User: A lysine on one strand of the target, Ubiquitin-related modifier 1 homolog, meets several residues of this nanobody's long binding loop. What surrounds it?

Target: MSNHLNIIVEFKGGMELLFDNVTKKELSLPVNSGEDGSAPVEWTIKDLINHLKEKHLKERPELFVNDDSIRPGVLILVNDVDWEILGENEYKLADGDKVLFISTLHGG

Starting nanobody: QLQLVESGGGLVQAGGSLRLSCTASGSYILMGWFRQGPGKEREFVAYIIAKRGSIYYADSVKGRFTISRDNAKNTLYLQMNSLKSEDTAVYYCAAIPQYSAGDFVWGKGTRVTVSS

This is the structural model for those sequences.
């Protein structure tokens, strides 16, 4: 149907400071299979994290990622459910998913 | 706005136990405890995700601290056992409101002092 996944990303706990004080961002992620056309490209949480790092992160990448993985102390909720229950990096995004990134490491 | 009321802090000897409670005035996505020790930055202790009840602990407290909740009273408990002097801190209840565009809401804090 759509050539894009429409995802809502939210940032809390100071995470928004890394993204120009944006607390909520609507993303349209392309799902075409670009290379051979036989299967659509799926977006995992790992792909989303890398996309945010490459396209939207404004500063201090070490506070968001550690070697292309989410930094320890960042909590990720998908539709208010912890990503660890959903398969972590391997969770496949669905259209309309709401992904919340929360920093639990606060400099007060 | 969501309100959080903590209680249960006090003075306790090392090896002892203490139970903190925090009552929320409304719905939350996440509720839990952070602490700030003398000369230290505020750090995560434990929290619960309201939907499906996932519970998480900082490594420094795993096995010693237990979170539980009473949904009828909208209250979260932190049972702290085998307390050490390094657990001395002001303990803050914190929550992310269910509906808010805002960030964490914080309680006033309750002081825990562990004497050796």
């Amino acid at each position: 149907m759509s050539n894009h996944l429409n995802i809502i990303v939210e940032f809390k706990g100071g995470m928004e400071l890394l993204f120009d004080n944006v607390t909520k961002k609507e993303l349209s992620l392309p799902v075409n299979s670009g290379e051979d056309g036989s299967a659509p490209v799926e977006w995992t949480i790992k792909d989303l994290i890398n996309h945010l790092k490459e396209k939207h992160l404004k500063e201090r990448p070490e506070l968001f990622v550690n070697d292309d993985s989410i930094r320890p102390g960042v909590l990720i909720l998908v539709n208010d459910v912890d990503w660890e229950i959903l398969g972590e990096n391997e969770y496949k995004l669905a259209d309309g998913d709401k992904v919340l990134f929360i920093s639990t490491l606060h400099g007060g | 706005q969501l309100q959080l009321v903590e209680s249960g802090g006090g003075l306790v000897q090392a090896g002892g136990s203490l139970r903190l409670s925090c009552t929320a005035s409304g719905s939350y996505i996440l509720m839990g405890w952070f602490r700030q020790g003398p000369g230290k930055e505020r750090e995560f202790v434990a929290y619960i995700i309201a939907k499906r009840g996932s519970i998480y602990y900082a490594d420094s407290v795993k096995g010693r601290f237990t979170i539980s909740r009473d949904n009828a009273k909208n209250t979260l408990y932190l049972q702290m056992n085998s307390l050490k002097s390094e657990d001395t801190a002001v303990y803050y209840c914190a929550a992310i409101p269910q509906y808010s565009a805002g960030d964490f809401v914080w309680g006033k804090g309750t002081r825990v002092t562990v004497s050796s």

Advisor: That lysine is K12. The site also includes hydrophobic L75, L77 and I102, acidic D80, D82 and E84, and the target's tail. All structures and binding effects here are computed, and only experiments could confirm them. Each mutant is compared with the template, the best design so far.

User: Would the nanobody's F104Y mutant be preferred over the starting template?

Advisor: No, the template is predicted to bind better. Binder F104 rests against target G13 and I102, while the mutant cannot be placed reliably. The added hydroxyl may suit this nonpolar spot poorly.

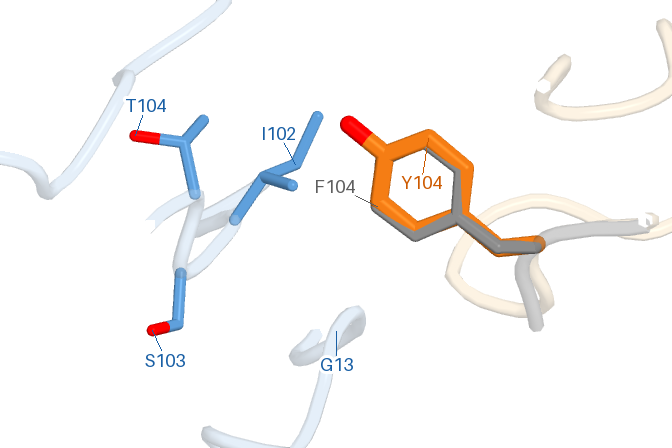
F104Y overlaid on the template's pose, with the old side chain gray, the new one orange, and target G13, I102, S103 and T104 blue. In every panel, a dashed line is a polar contact in that particular model; the discussion ignores those that don't recur across predictions.

User: What happens to binding with R52Y and Q98Y together?

Advisor: Predicted binding decreases. Binder R52 lies against target V81, and Q98 only grazes target D80. The mutant has no dependable binding geometry, and neither tyrosine can be blamed alone.

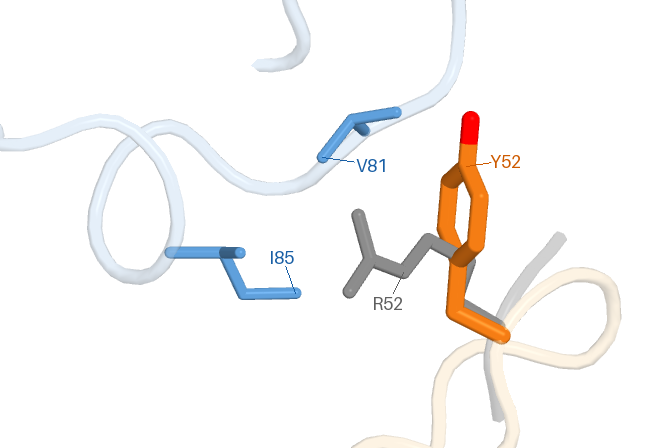
R52Y with target V81 and I85.

User: Will the target be bound less tightly after F104V?

Advisor: Yes, less tightly in the prediction, with an uncertain pose. Valine is hydrophobic but probably too short to replace the ring against target G13 and I102.

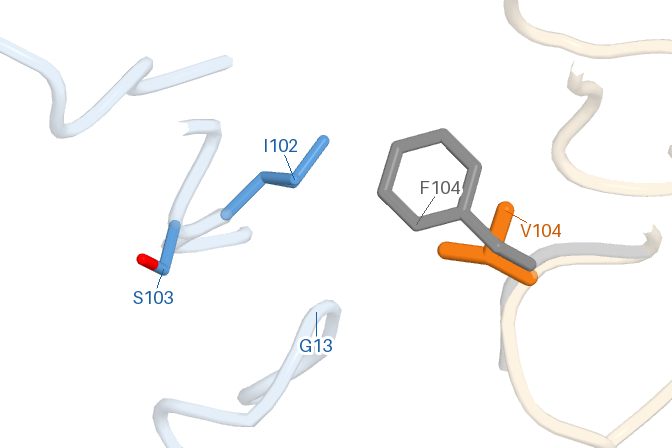
F104V overlaid on the template's pose, with target G13, I102 and S103.

User: Could K51W cost the binder some grip?

Advisor: Yes, the modelled grip loosens. Binder K51 lies along target D80 and V81 and hydrogen-bonds to the backbone of N79. The mutant's placement is unclear, but a bulky, neutral ring may suit this acidic loop less than flexible lysine.

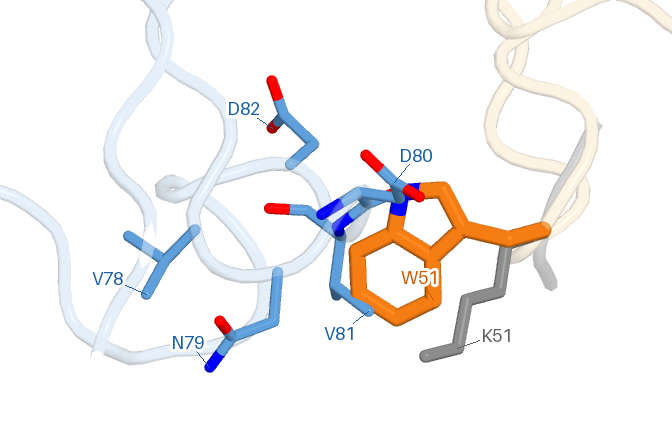
K51W overlaid on the template's pose, with target N79, D80 and V81.

User: Would A101D be favored over the template?

Advisor: Yes, it is predicted to bind better and becomes the template. Binder A101 only brushes target K12, while the aspartate sits near target E10. Like charges should repel, so these contacts don't explain the gain.

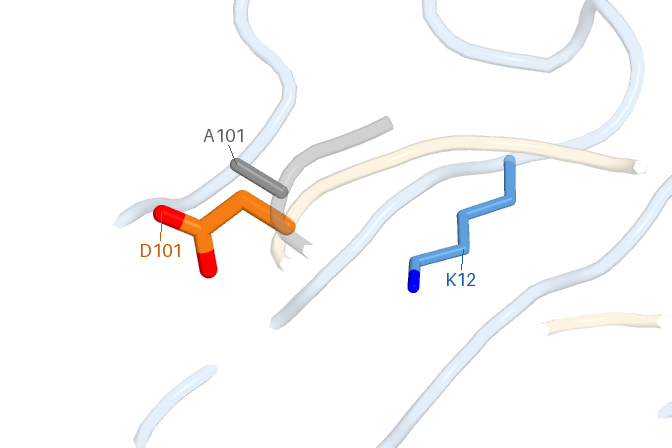
A101D with target K12.

User: If I96V goes in, what happens to binding?

Advisor: Computed binding falls sharply, leaving no trustworthy pose. Binder I96 nestles against target K12 and I102. Valine is just one carbon smaller, which suggests that a close fit matters here.

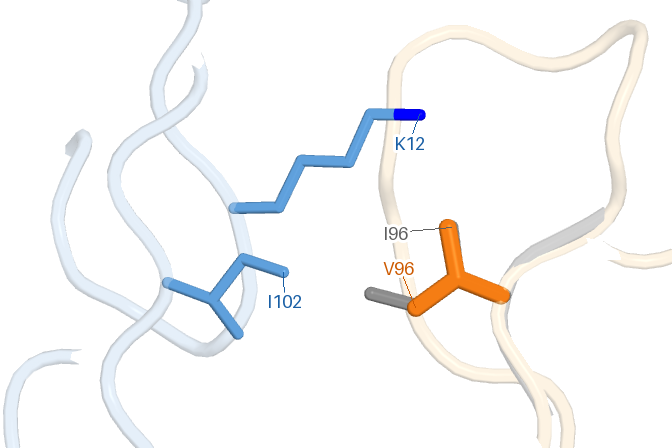
I96V overlaid on the template's pose, with target K12 and I102.

User: Is the target held less tightly after I29Y?

Advisor: Yes, far less tightly, by prediction. Binder I29 sits against target D80. The mutant's pose is unresolved, though the larger ring may crowd that loop.

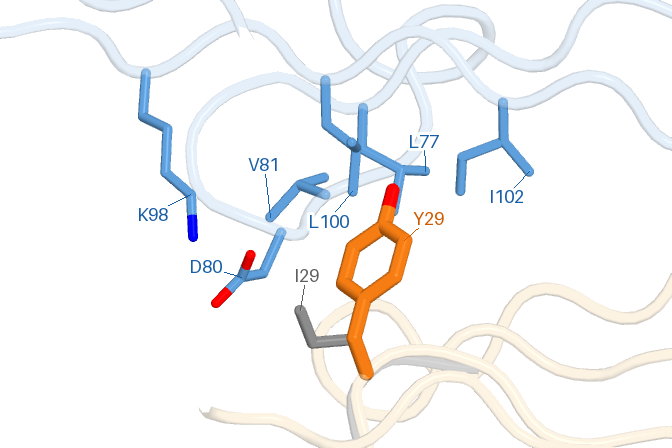
I29Y overlaid on the template's pose, with target L77, D80 and L100.

User: Could I49N loosen the grip?

Advisor: Yes, the predicted grip loosens greatly. Binder I49 makes a hydrophobic contact with target L77, and the mutant finds no convincing placement. A polar amide is probably a poor partner for that leucine.

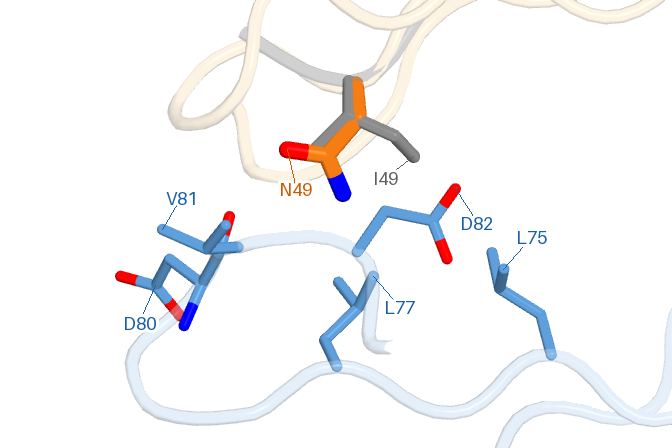
I49N overlaid on the template's pose, with target L75, L77 and D82.

User: Would G102D engage the target better than the template?

Advisor: Yes, it is expected to bind better, and it is carried forward. Binder position 102 keeps its backbone hydrogen bond to target K12, while binder R52 loses contact with target V81. No new contact explains the gain, but replacing flexible glycine may steady the loop.

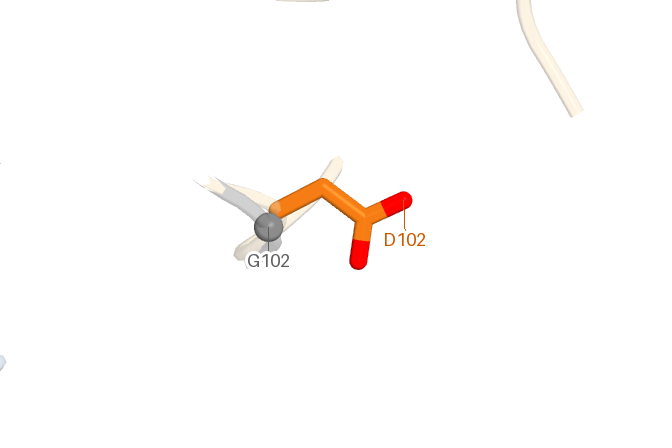
G102D, with no target residue close enough to be drawn.

User: What does I29L do to binding?

Advisor: Predicted binding stays about level, so the template keeps I29. Leucine, similar in size, meets target D80 as isoleucine does. Binder K51 loses its hydrogen bond to the target's N79 backbone, apparently at little cost.

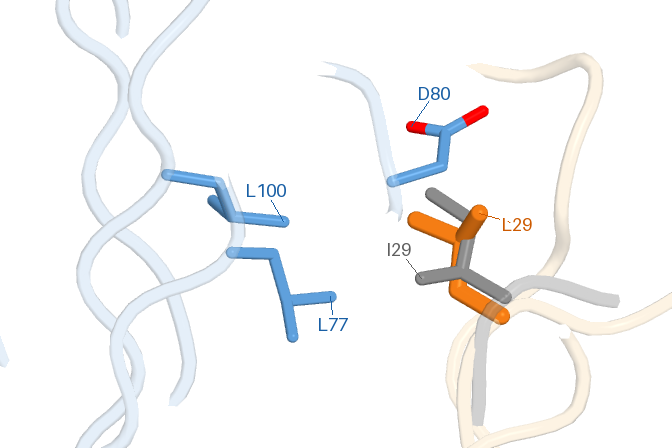
I29L with target L77, D80 and L100.

User: Will the target be bound less tightly after L30I with R52G?

Advisor: No, more tightly in the model, and both join the template. Either residue at binder position 30 only skims target L75 and I102. Binder R52 leans on target I85 in the outgoing template, whereas glycine hardly reaches it. These contacts don't account for the improvement, and neither substitution earns the credit alone.

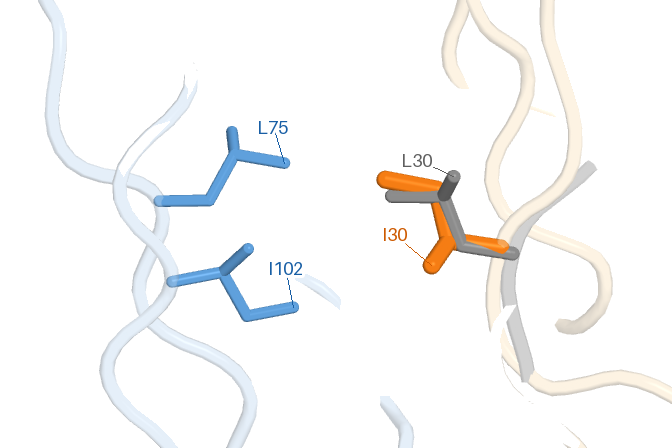
L30I with target L75 and I102.

User: Could D103Y weaken the binder's hold?

Advisor: Yes, the computed hold is much weaker. Binder D103 rests against target K12 and hydrogen-bonds to the G13 backbone, despite the like charge of target E16 nearby. The mutant cannot be positioned with confidence; tyrosine may be too large for this turn.

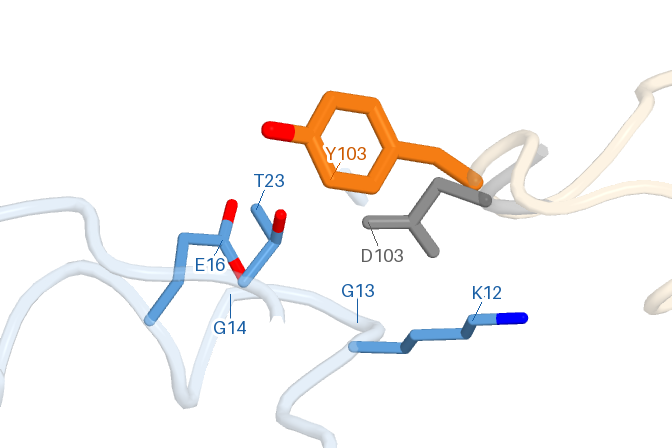
D103Y overlaid on the template's pose, with target K12, G13 and E16.

User: Would D103N be preferred over the template?

Advisor: No, neither is predicted to bind better, so D103 stays. Asparagine preserves the contacts with target K12 and G13 and adds a hydrogen bond to E16. The tie suggests that shape and hydrogen bonding to G13 matter more than charge.

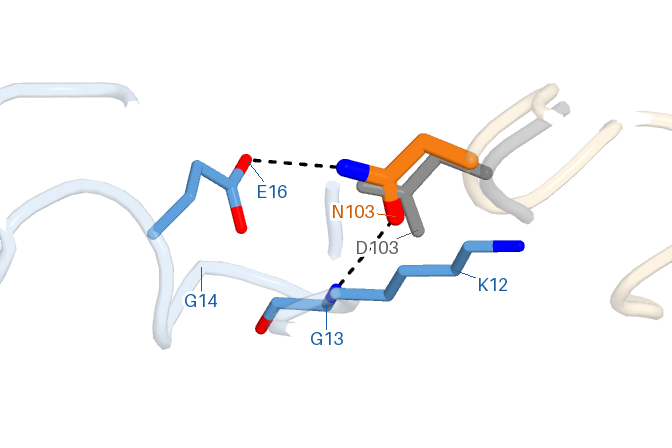
D103N with target K12, G13, G14 and E16.

User: How does binding respond to D102S?

Advisor: Modelled binding stays put, and the template keeps D102. Serine makes the same backbone hydrogen bond to target K12, so aspartate's advantage over glycine probably doesn't depend on charge.

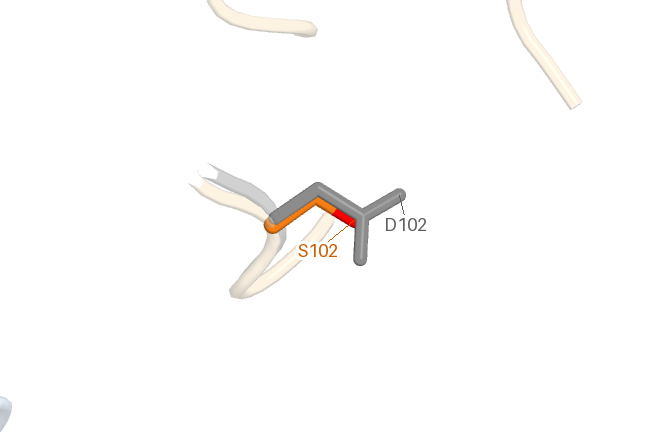
D102S, with no target residue near enough to be shown.

User: Is the target bound less tightly after I49V with Q98E?

Advisor: No, about equally tightly by prediction, so neither is kept. In this template, binder I49 touches target L75, L77 and D82, while valine retains only L77. Binder position 98 goes from grazing target D80 to placing a like charge near it, and binder I30 gains contact with target I102. Valine's hydrophobicity may explain why it is tolerated where asparagine isn't, though the paired effects can't be separated.

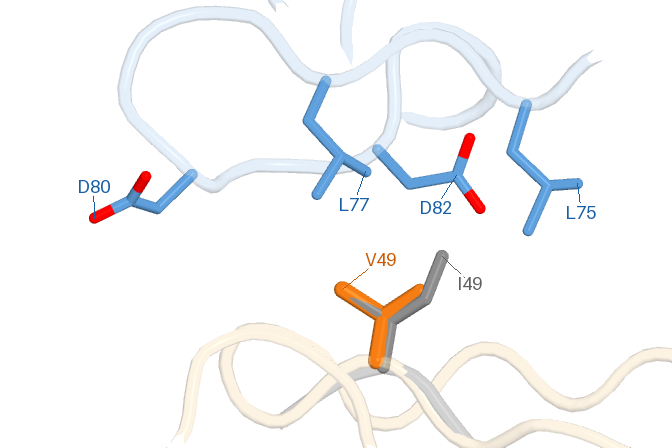
I49V with target L75, L77, D80 and D82.

User: Could I96Y cost the binder some grip?

Advisor: Yes, a great deal of its predicted grip. Tyrosine retains the contacts with target K12 and I102 and also reaches L100. However, the backbone hydrogen bond to K12 shifts from binder D102 to D101, and D101 loses the salt bridge it makes with target K24 in this template. The ring seems to displace the neighboring loop.

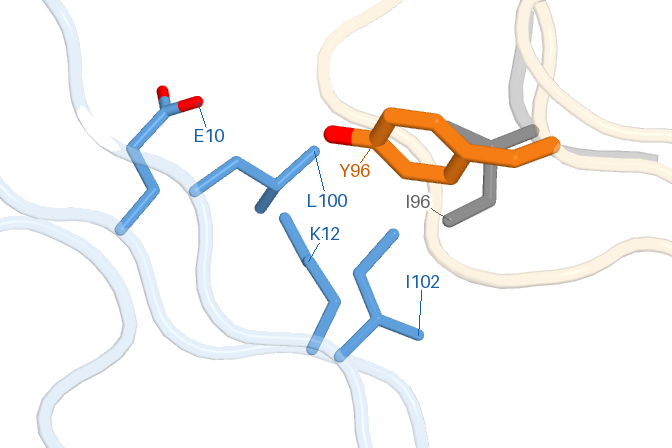
I96Y with target E10, K12, L100 and I102.

User: Would Y56R be the better choice for engaging the target?

Advisor: No, computed binding is about the same, and Y56 stays. Tyrosine lies against target L75 and hydrogen-bonds to D82 and E84. Arginine forms salt bridges with both acids but gives up L75. Binder S54 also loses its hydrogen bond to target D82, and binder D101 its bridge to target K24, so gains and losses may cancel.

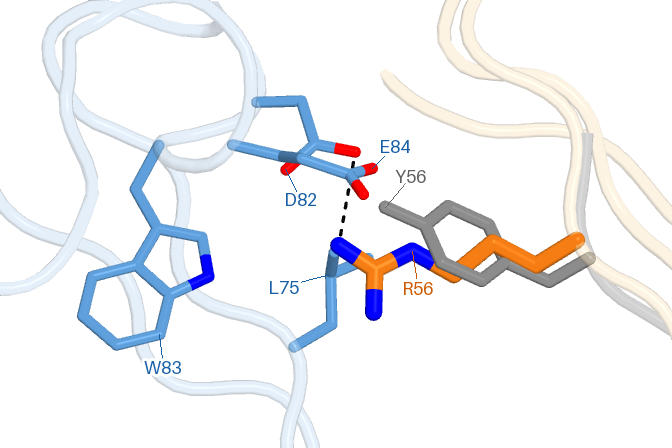
Y56R with target L75, D82, W83 and E84.

User: What happens to binding with K51Y and D103S?

Advisor: Predicted binding drops steeply, with no reliable pose, and the template stands. Binder K51 lies along target D80 and V81, while binder D103 engages target K12 and G13. Either substitution, or both, could be responsible.

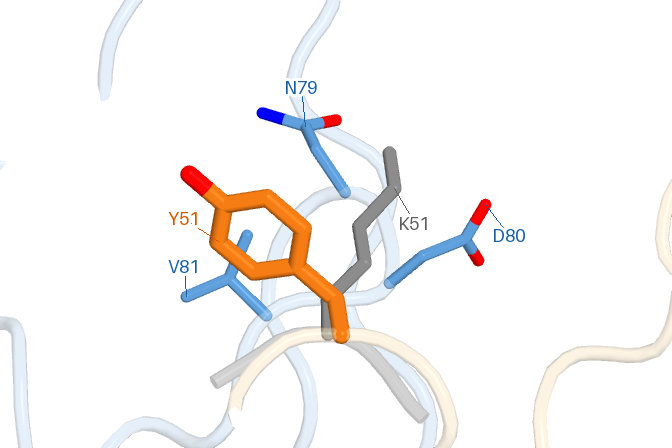
K51Y with target N79, D80 and V81.

User: Which design is best overall?

Advisor: The one carrying L30I, R52G, A101D and G102D. It is predicted to bind far better than the start, with moderate confidence in its modelled interface.

Its sequence: QLQLVESGGGLVQAGGSLRLSCTASGSYIIMGWFRQGPGKEREFVAYIIAKGGSIYYADSVKGRFTISRDNAKNTLYLQMNSLKSEDTAVYYCAAIPQYSDDDFVWGKGTRVTVSS

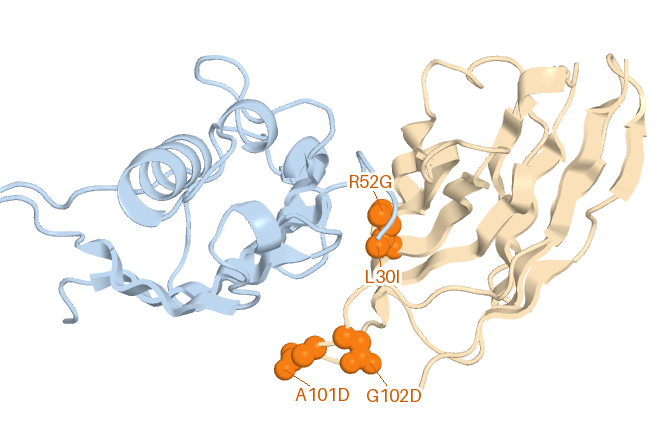
The final complex, with the target pale blue, the binder pale orange, and side chains that differ from the start as orange spheres.

User: What does this target want from a binder?

Advisor: The predictions favor closely fitted hydrophobic side chains: binder I96 and F104 around target I102, an aliphatic residue at 49 against target L77, and isoleucine or leucine at 29.

Around target K12, they favor aspartate at binder position 101, aspartate or serine at 102, and aspartate or asparagine at 103. Along the target's acidic stretch, they favor lysine at binder position 51 and tyrosine or arginine at 56. Binder I30 and G52 are supported only as a pair.

They argue against large aromatics at binder positions 29, 51, 96 and 103, valine at 96 or 104, tyrosine at 104, and asparagine at 49.